# Editing a minibinder against a B30.2/SPRY domain-containing protein

The target is a B30.2/SPRY domain-containing protein from Episquamata.

Target sequence: TVSISVDPDTAHPNLMLSDDLKRVRWGSRKQDLLNKPERFDWEPFVLGHQRFSSGRHRWMVEVEEMQVQSSSVETTQESVRTKGKTGSNPEEGSHGDTEKKTAPKWVMWAVGVAKESVIRKGKVNLNPSGGIWALGKAPLDSLRAPLSPYQLTAFTSPERSLVDMRRELQKIQVSLDYEKGHVEFFDTDTNDSIFTFSSVAFSGERICPFFWVYWGVRLSC

Starting binder: SKEEELEKAMEKLYKKFLKDLKKAFGDNYKEYEEINDPKDPRYQKFKDIYDKFMQDNYDAFEEALQ

In silico complex, binder last:
Amino acid sequence: TVSISVDPDTAHPNLMLSDDLKRVRWGSRKQDLLNKPERFDWEPFVLGHQRFSSGRHRWMVEVEEMQVQSSSVETTQESVRTKGKTGSNPEEGSHGDTEKKTAPKWVMWAVGVAKESVIRKGKVNLNPSGGIWALGKAPLDSLRAPLSPYQLTAFTSPERSLVDMRRELQKIQVSLDYEKGHVEFFDTDTNDSIFTFSSVAFSGERICPFFWVYWGVRLSC
Amino acid sequence: SKEEELEKAMEKLYKKFLKDLKKAFGDNYKEYEEINDPKDPRYQKFKDIYDKFMQDNYDAFEEALQ
Repeated sequence: TVSISVDPDTAHPNLMLSDDLKRVRWGSRKQDLLNKPERFDWEPFVLGHQRFSSGRHRWMVEVEEMQVQSSSVETTQESVRTKGKTGSNPEEGSHGDTEKKTAPKWVMWAVGVAKESVIRKGKVNLNPSGGIWALGKAPLDSLRAPLSPYQLTAFTSPERSLVDMRRELQKIQVSLDYEKGHVEFFDTDTNDSIFTFSSVAFSGERICPFFWVYWGVRLSC
Repeated sequence: SKEEELEKAMEKLYKKFLKDLKKAFGDNYKEYEEINDPKDPRYQKFKDIYDKFMQDNYDAFEEALQ
């Protein structure tokens, strides 16, 4: 396991990074940052500081999806279900298990690796053809971002691959095996393998940790 | 619920986004929905519309968190 941190020189201007460079979220204000050649300018991407060119490396990313406060109908009843750290009261008087509801339509994020040579200016293909190998949540249609339920997805080429939705992921282990050309994702809580990109030819490129995050999500590494 | 109010706001913002694209690029605006080349002369206009759409959604989301 390696300690990674985000590289602020690559961070899209809307991203807010913690002082220790271990957390990233989408902020409201576009920062007046230097438009460096290495800074992403379209999608809210950021790379980790690390540049891998050999060996096996693994790190963990924690994903926090912020929930919007549910019904205000409860006068005094937020009790039972709201223990509520996570919680919110579910919708509308239903007192089911607070564990899982339909995923919010606005949740978009991804974690994985990217080639150091990934394009920084303009829209980049979020898939191996763009030099990115990632797992996360995104809309199926690029222009329908907030309107459809988002599902856990491996960003494969030519089409994305849906991953079993019954699993709630909060801590994802990213594992890079440079020589074998593997990028594998594990659920840290269960040690289950979630998805593997295999037979990747990194071709002498340096490989970096990769993060994509929009509003309503915080990634911690 | 605040979730439902947020979803309605985001749907309204999405409709405005499509309207802004149609105003900027005409009825065939869907042929331009993937303008992603910085050298394309339409790139900056599309990006400005897209960035505003994203900022407006963020503002609605932040309001809903309060």

All structures and binding outcomes here come from computation, not experiment.

## The helices facing the target's loops

Round 1 puts glycine in place of Glu11 in the binder's first helix and alanine in place of Phe61 in its third. Glu11 only grazes target Leu147, while Phe61 rests against target Val68, Trp215 and Gly216. The variant ranks lower, and the starting design remains the current lead. No reliable bound structure emerges, so there are no new contacts to read. Losing the ring's hydrophobic packing could be responsible, as could a helix loosened by glycine.

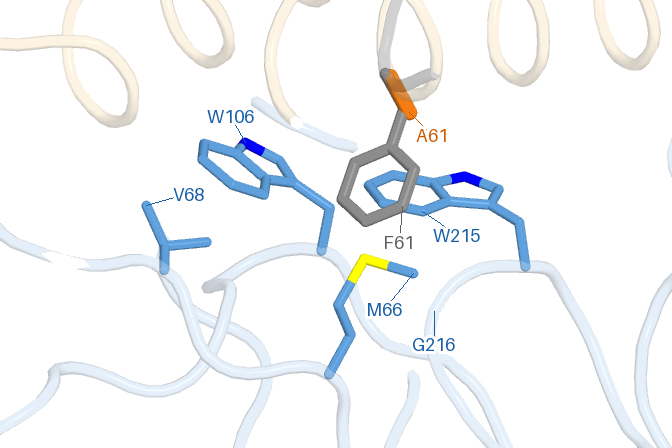
Alanine (orange) in place of binder Phe61 (gray), with target residues in blue, including Val68, Trp106 and Trp215. Dashes in these pictures mark polar contacts in a single prediction; the text counts only contacts that most of the models share.

Round 2 tries tyrosine in place of Phe53, a third-helix residue lying against target Pro146. The ranking hardly moves, and the edit is not kept. Tyrosine meets the same proline, which suggests that the added hydroxyl contributes little.

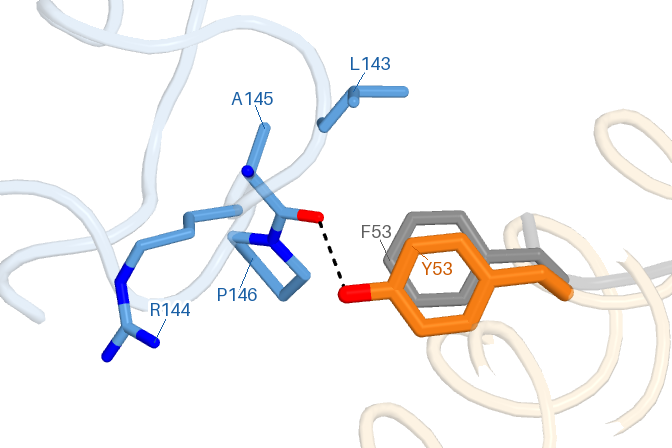
Tyrosine in place of binder Phe53, beside target Leu143, Arg144, Ala145 and Pro146.

In round 3, histidine goes in place of Gln66, the binder's C-terminal residue, which has no consistent contact with the target. The calculation has no clear preference, so glutamine stays. Histidine finds no steady partner either, probably explaining the indifference.

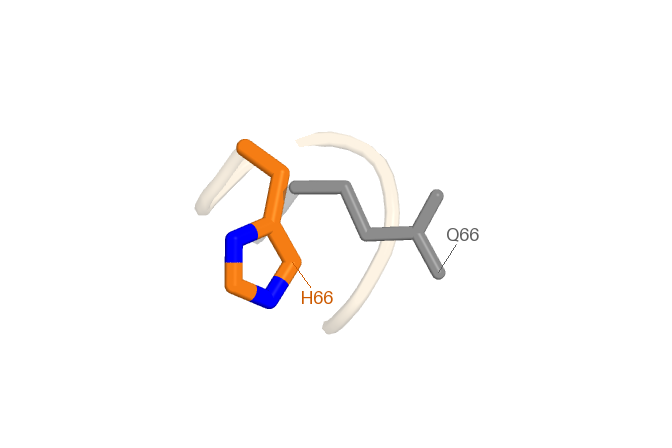
Histidine in place of binder Gln66, with no target residue near enough to show.

Round 4 combines alanine in place of Glu3, in the first helix, with arginine in place of Tyr50, in the third. Glu3 brushes target Val68 and Gln69, and Tyr50 hydrogen-bonds to target Tyr214. The result is a better predicted binder and becomes the current lead.

Ala3 makes a backbone-to-backbone hydrogen bond with target Gln69 and sits against Ser70. Arg50 keeps the bond to target Tyr214, lies along Trp42, hydrogen-bonds to that tryptophan's backbone and forms a salt bridge with Glu43. A small residue may let the backbones approach, and a positive charge suits the glutamate, but this round cannot divide the credit.

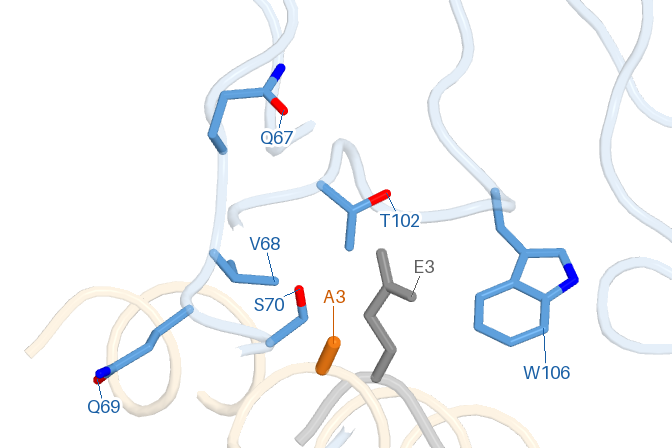
Alanine in place of binder Glu3, near target Val68, Gln69 and Ser70.

## Contacts around target Trp26, Gln69 and Trp42

Round 5 puts glycine in place of Tyr58, whose ring extends from the third helix onto target Trp26, Gly27 and Ser28. The calculation favors the edit, and it is carried forward. Gly58 has only glancing contact with target Trp26 and Trp215, so the contacts do not explain the gain. Glycine usually costs a helix stability, but removing a bulky ring may let this one seat more comfortably.

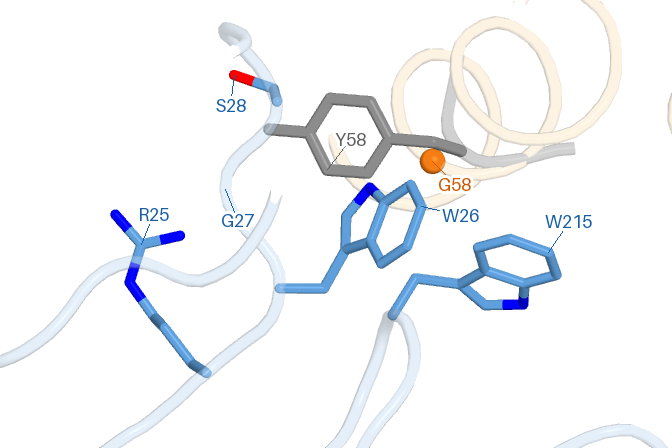
Glycine in place of binder Tyr58, facing target Trp26, Gly27, Ser28 and Trp215.

Round 6 tests isoleucine in place of Ala3, which bonds to the backbone of target Gln69 and touches Ser70. The two designs rank about level, and Ala3 is retained. Isoleucine preserves both contacts and also reaches target Val68, Thr102 and Pro104. Extra packing against these loops apparently adds little.

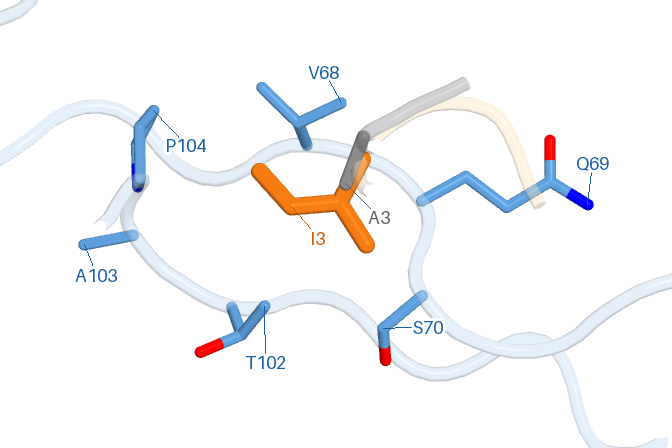
Isoleucine in place of binder Ala3, among target Val68, Gln69, Ser70, Thr102 and Pro104.

Round 7 brings phenylalanine in place of Arg50, the binder's link to target Trp42, Glu43 and Tyr214. Predicted binding is essentially unchanged, and the current lead keeps arginine. Phe50 merely skims target Tyr214, but binder Gln55 now touches target Arg29, and binder Asp59 forms a salt bridge with it. These gains may offset the loss, or Arg50 may matter less than its many contacts suggest.

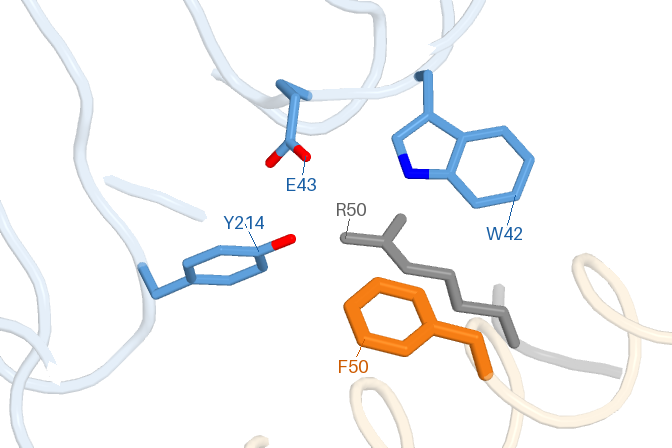
Phenylalanine in place of binder Arg50, with target Trp42, Glu43 and Tyr214.

## The surface around target Trp215

Round 8 places arginine in place of Asn57, a third-helix residue resting on target Trp215. This design ranks higher and takes over as the current lead. Arg57 still lies against Trp215 and adds a hydrogen bond to target Tyr150, while binder Phe61 gains contact with target Trp106 and Val107. Arginine probably fits because its long stem can cover an aromatic ring while its tip reaches a polar partner too distant for asparagine.

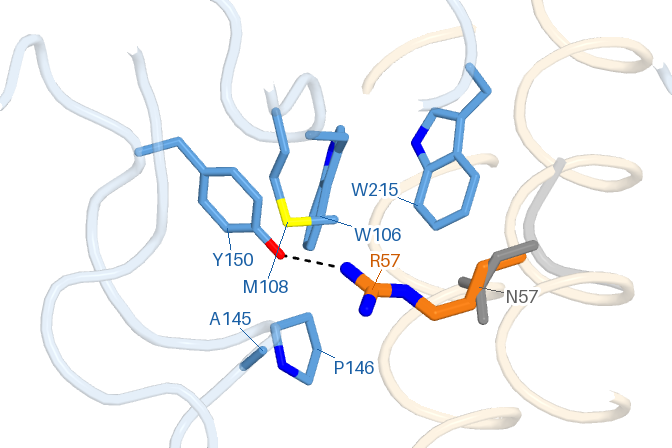
Arginine in place of binder Asn57, near target Trp106, Pro146, Tyr150 and Trp215.

Round 9 pairs tryptophan in place of Met54 with isoleucine in place of Arg57, a helical turn apart. Met54 contacts target Tyr214 and Trp215, and Arg57 spans target Tyr150 and Trp215. The pair is disfavored and both edits are dropped. Trp54 extends its packing to target Trp26 and Pro44, whereas Ile57 keeps Trp215 but loses the bond to Tyr150. That loss is a plausible cause, though crowding by the tryptophan cannot be excluded.

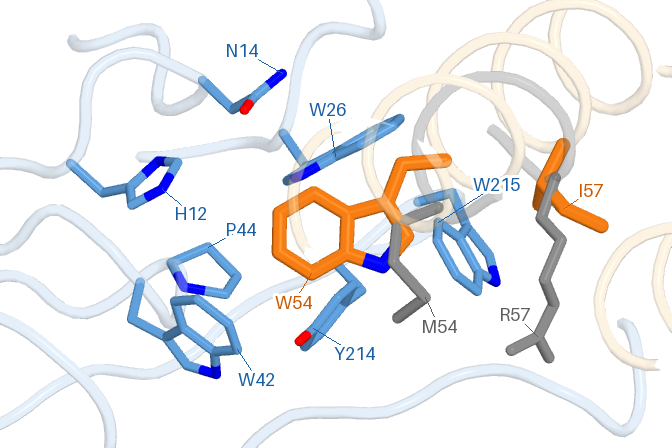
Tryptophan in place of binder Met54 and isoleucine in place of Arg57, with target Trp26, Pro44, Tyr214 and Trp215.

Round 10 makes a single edit, methionine in place of Arg57, again replacing the partner of target Tyr150 and Trp215. It gives a poorer predicted binder, so arginine stays. Met57 settles against target Pro146 and Trp215 without bonding to Tyr150, and binder Leu6 and Phe61 both lose target Trp106. A long, flexible side chain seems insufficient without the polar tip.

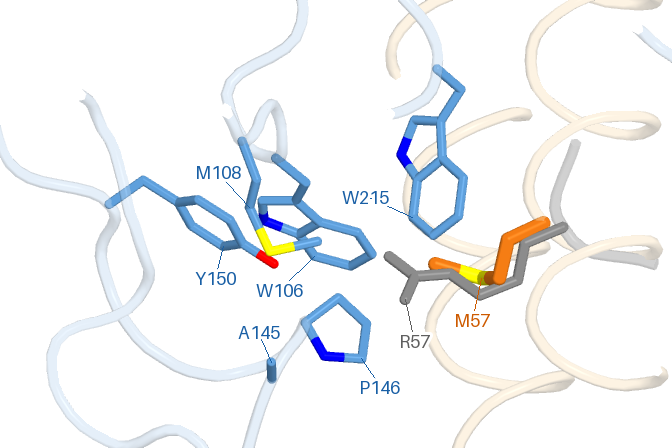
Methionine in place of binder Arg57, beside target Pro146, Tyr150 and Trp215.

Round 11 sets valine in place of Phe61, whose ring now sits among target Val68, Trp106, Val107, Trp215 and Gly216. The variant ranks lower and is set aside. Of those partners, valine retains only Trp215. It is probably too short to fill this largely hydrophobic site, a reading that also fits the alanine in round 1.

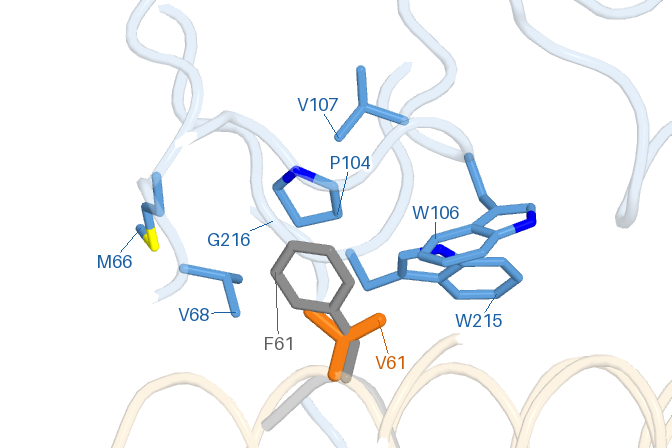
Valine in place of binder Phe61, with target Val68, Trp106, Val107, Trp215 and Gly216.

Round 12 puts tyrosine in place of Gly58, restoring the starting residue where glycine scarcely meets target Trp26 and Trp215. The calculation strongly disfavors it, and Gly58 remains. Tyrosine covers target Trp26, Gly27, Ser28 and Trp215 and hydrogen-bonds to the Ser28 backbone, contacts that do not account for the drop. The direction agrees with round 5, and altered contacts as far away as binder Lys2 and Asn36 suggest that the ring changes how the whole binder sits.

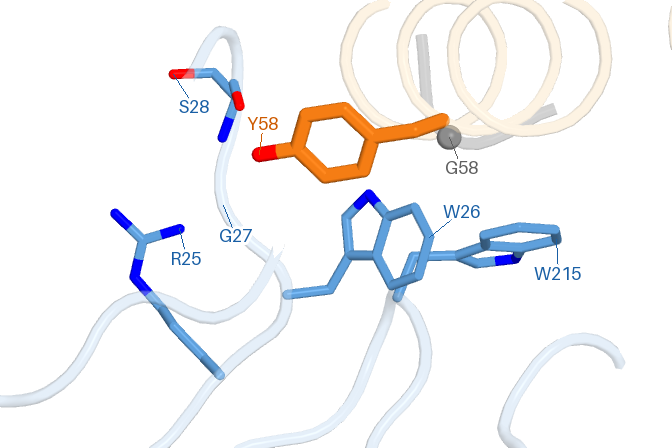
Tyrosine in place of binder Gly58, next to target Trp26, Gly27, Ser28 and Trp215.

## The neighborhood of target Trp106 and Tyr150

Round 13 tries tyrosine in place of Arg57, which bonds to target Tyr150 and leans on Trp215. This is a far poorer predicted binder, and the current lead stands. Tyr57 touches target Trp106 and Trp215, but its hydroxyl does not take over the bond to Tyr150. Binder Phe61 also loses target Trp106, so the two binder rings may be competing for it.

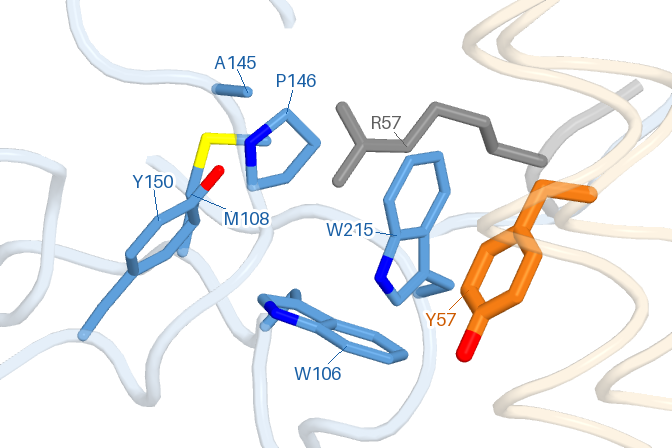
Tyrosine in place of binder Arg57, among target Trp106, Tyr150 and Trp215.

In round 14, isoleucine goes in place of Leu6, a first-helix residue in contact with target Trp106. The design ranks lower, and leucine is kept. Ile6 still meets Trp106, but binder Phe61 leaves target Val68 and Val107 for Pro104, and binder Ala64 loses Val68 too. Branching next to the backbone may shift how the first and third helices share this surface.

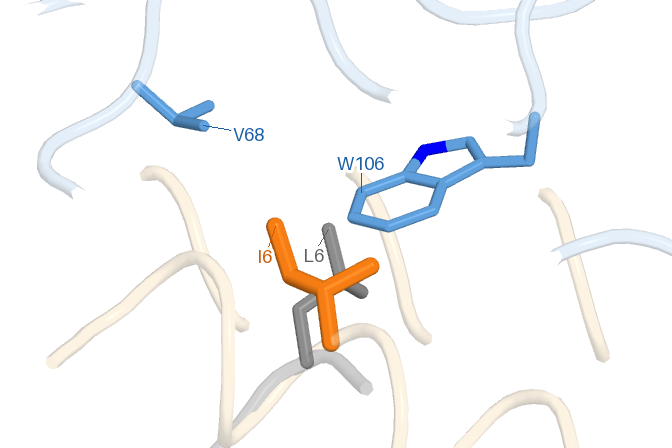
Isoleucine in place of binder Leu6, with target Val68 and Trp106.

Round 15 tests phenylalanine in place of Arg57, at the contact with target Tyr150 and Trp215. It ranks far lower and is not adopted. Like tyrosine, Phe57 lies against target Trp106 and Trp215 with no bond to Tyr150, while binder Phe61 loses target Val68 and Trp106. Both aromatic residues fare worse than methionine, suggesting that rigid bulk adds a penalty beyond the missing hydrogen bond.

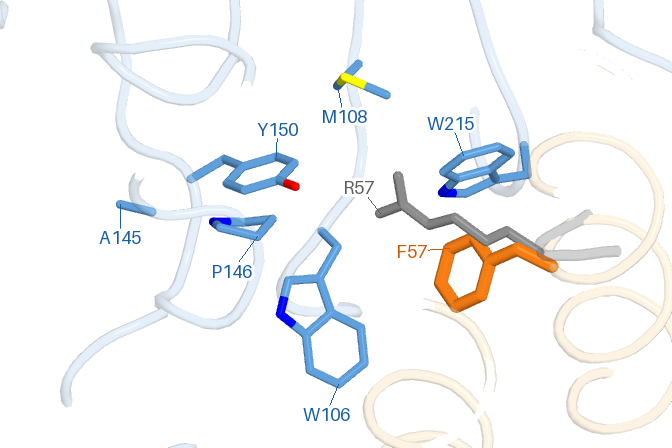
Phenylalanine in place of binder Arg57, near target Trp106, Tyr150 and Trp215.

Round 16 introduces histidine in place of Leu6, where the binder meets target Trp106. The calculation disfavors the edit, leaving the current lead unchanged. His6 keeps that contact, but neighboring binder Met10 loses it, and contacts rearrange around target Gly122 and Lys123. Taken with the isoleucine result, this suggests that leucine's particular nonpolar shape matters more than simply reaching the tryptophan.

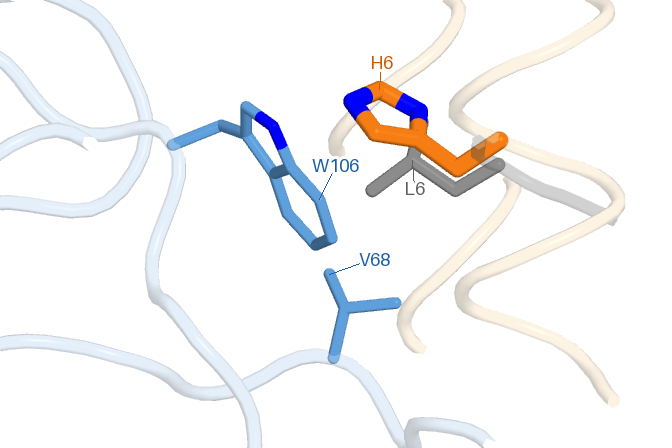
Histidine in place of binder Leu6, beside target Val68 and Trp106.

## The whole interface

The best design overall is the one from round 8, a far better predicted binder than the start, with a confidently modelled interface. It carries alanine in place of Glu3, arginine in place of Tyr50, arginine in place of Asn57 and glycine in place of Tyr58.

Final binder: SKAEELEKAMEKLYKKFLKDLKKAFGDNYKEYEEINDPKDPRYQKFKDIRDKFMQDRGDAFEEALQ

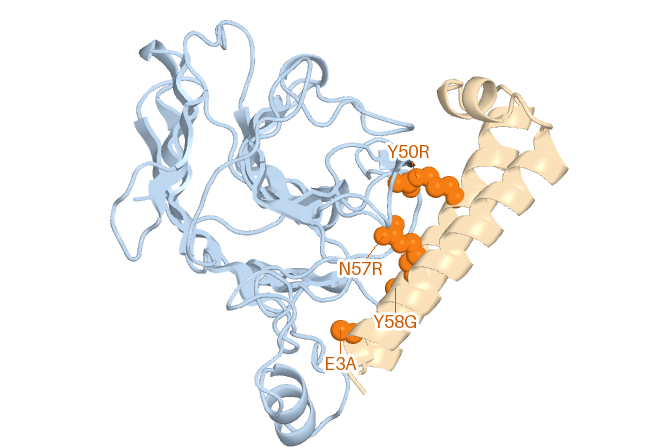
The final complex, with the target pale blue, the binder pale orange and side chains that differ from the start as orange spheres.

The predictions favor a binder that fits closely around target Trp106 and Trp215. At binder position 57 they prefer arginine, which lies on target Trp215 while bonding to Tyr150. At position 61 they prefer a large hydrophobic ring, and at position 6 leucine. Position 58 does better as glycine than as tyrosine, although other small residues are untested.

In the model, binder Met10 and Met54 add hydrophobic packing, Tyr43 and Phe46 cover target Trp42, and binder Glu7, Arg50 and Asp51 pair with target Lys105, Glu43 and Lys30, respectively. Arg50 can nevertheless give way to phenylalanine at little predicted cost. Binder position 3 likewise accepts alanine or isoleucine, both keeping the backbone bond to target Gln69, and positions 53 and 66 tolerate the edits tried.

The predictions argue against aromatic or purely nonpolar residues at binder position 57, a small side chain at 61, tyrosine at 58, and isoleucine or histidine at 6. Added contacts alone are a poor guide on this target: the calculation appears to favor side chains that reach their own partners while leaving their neighbors' packing intact.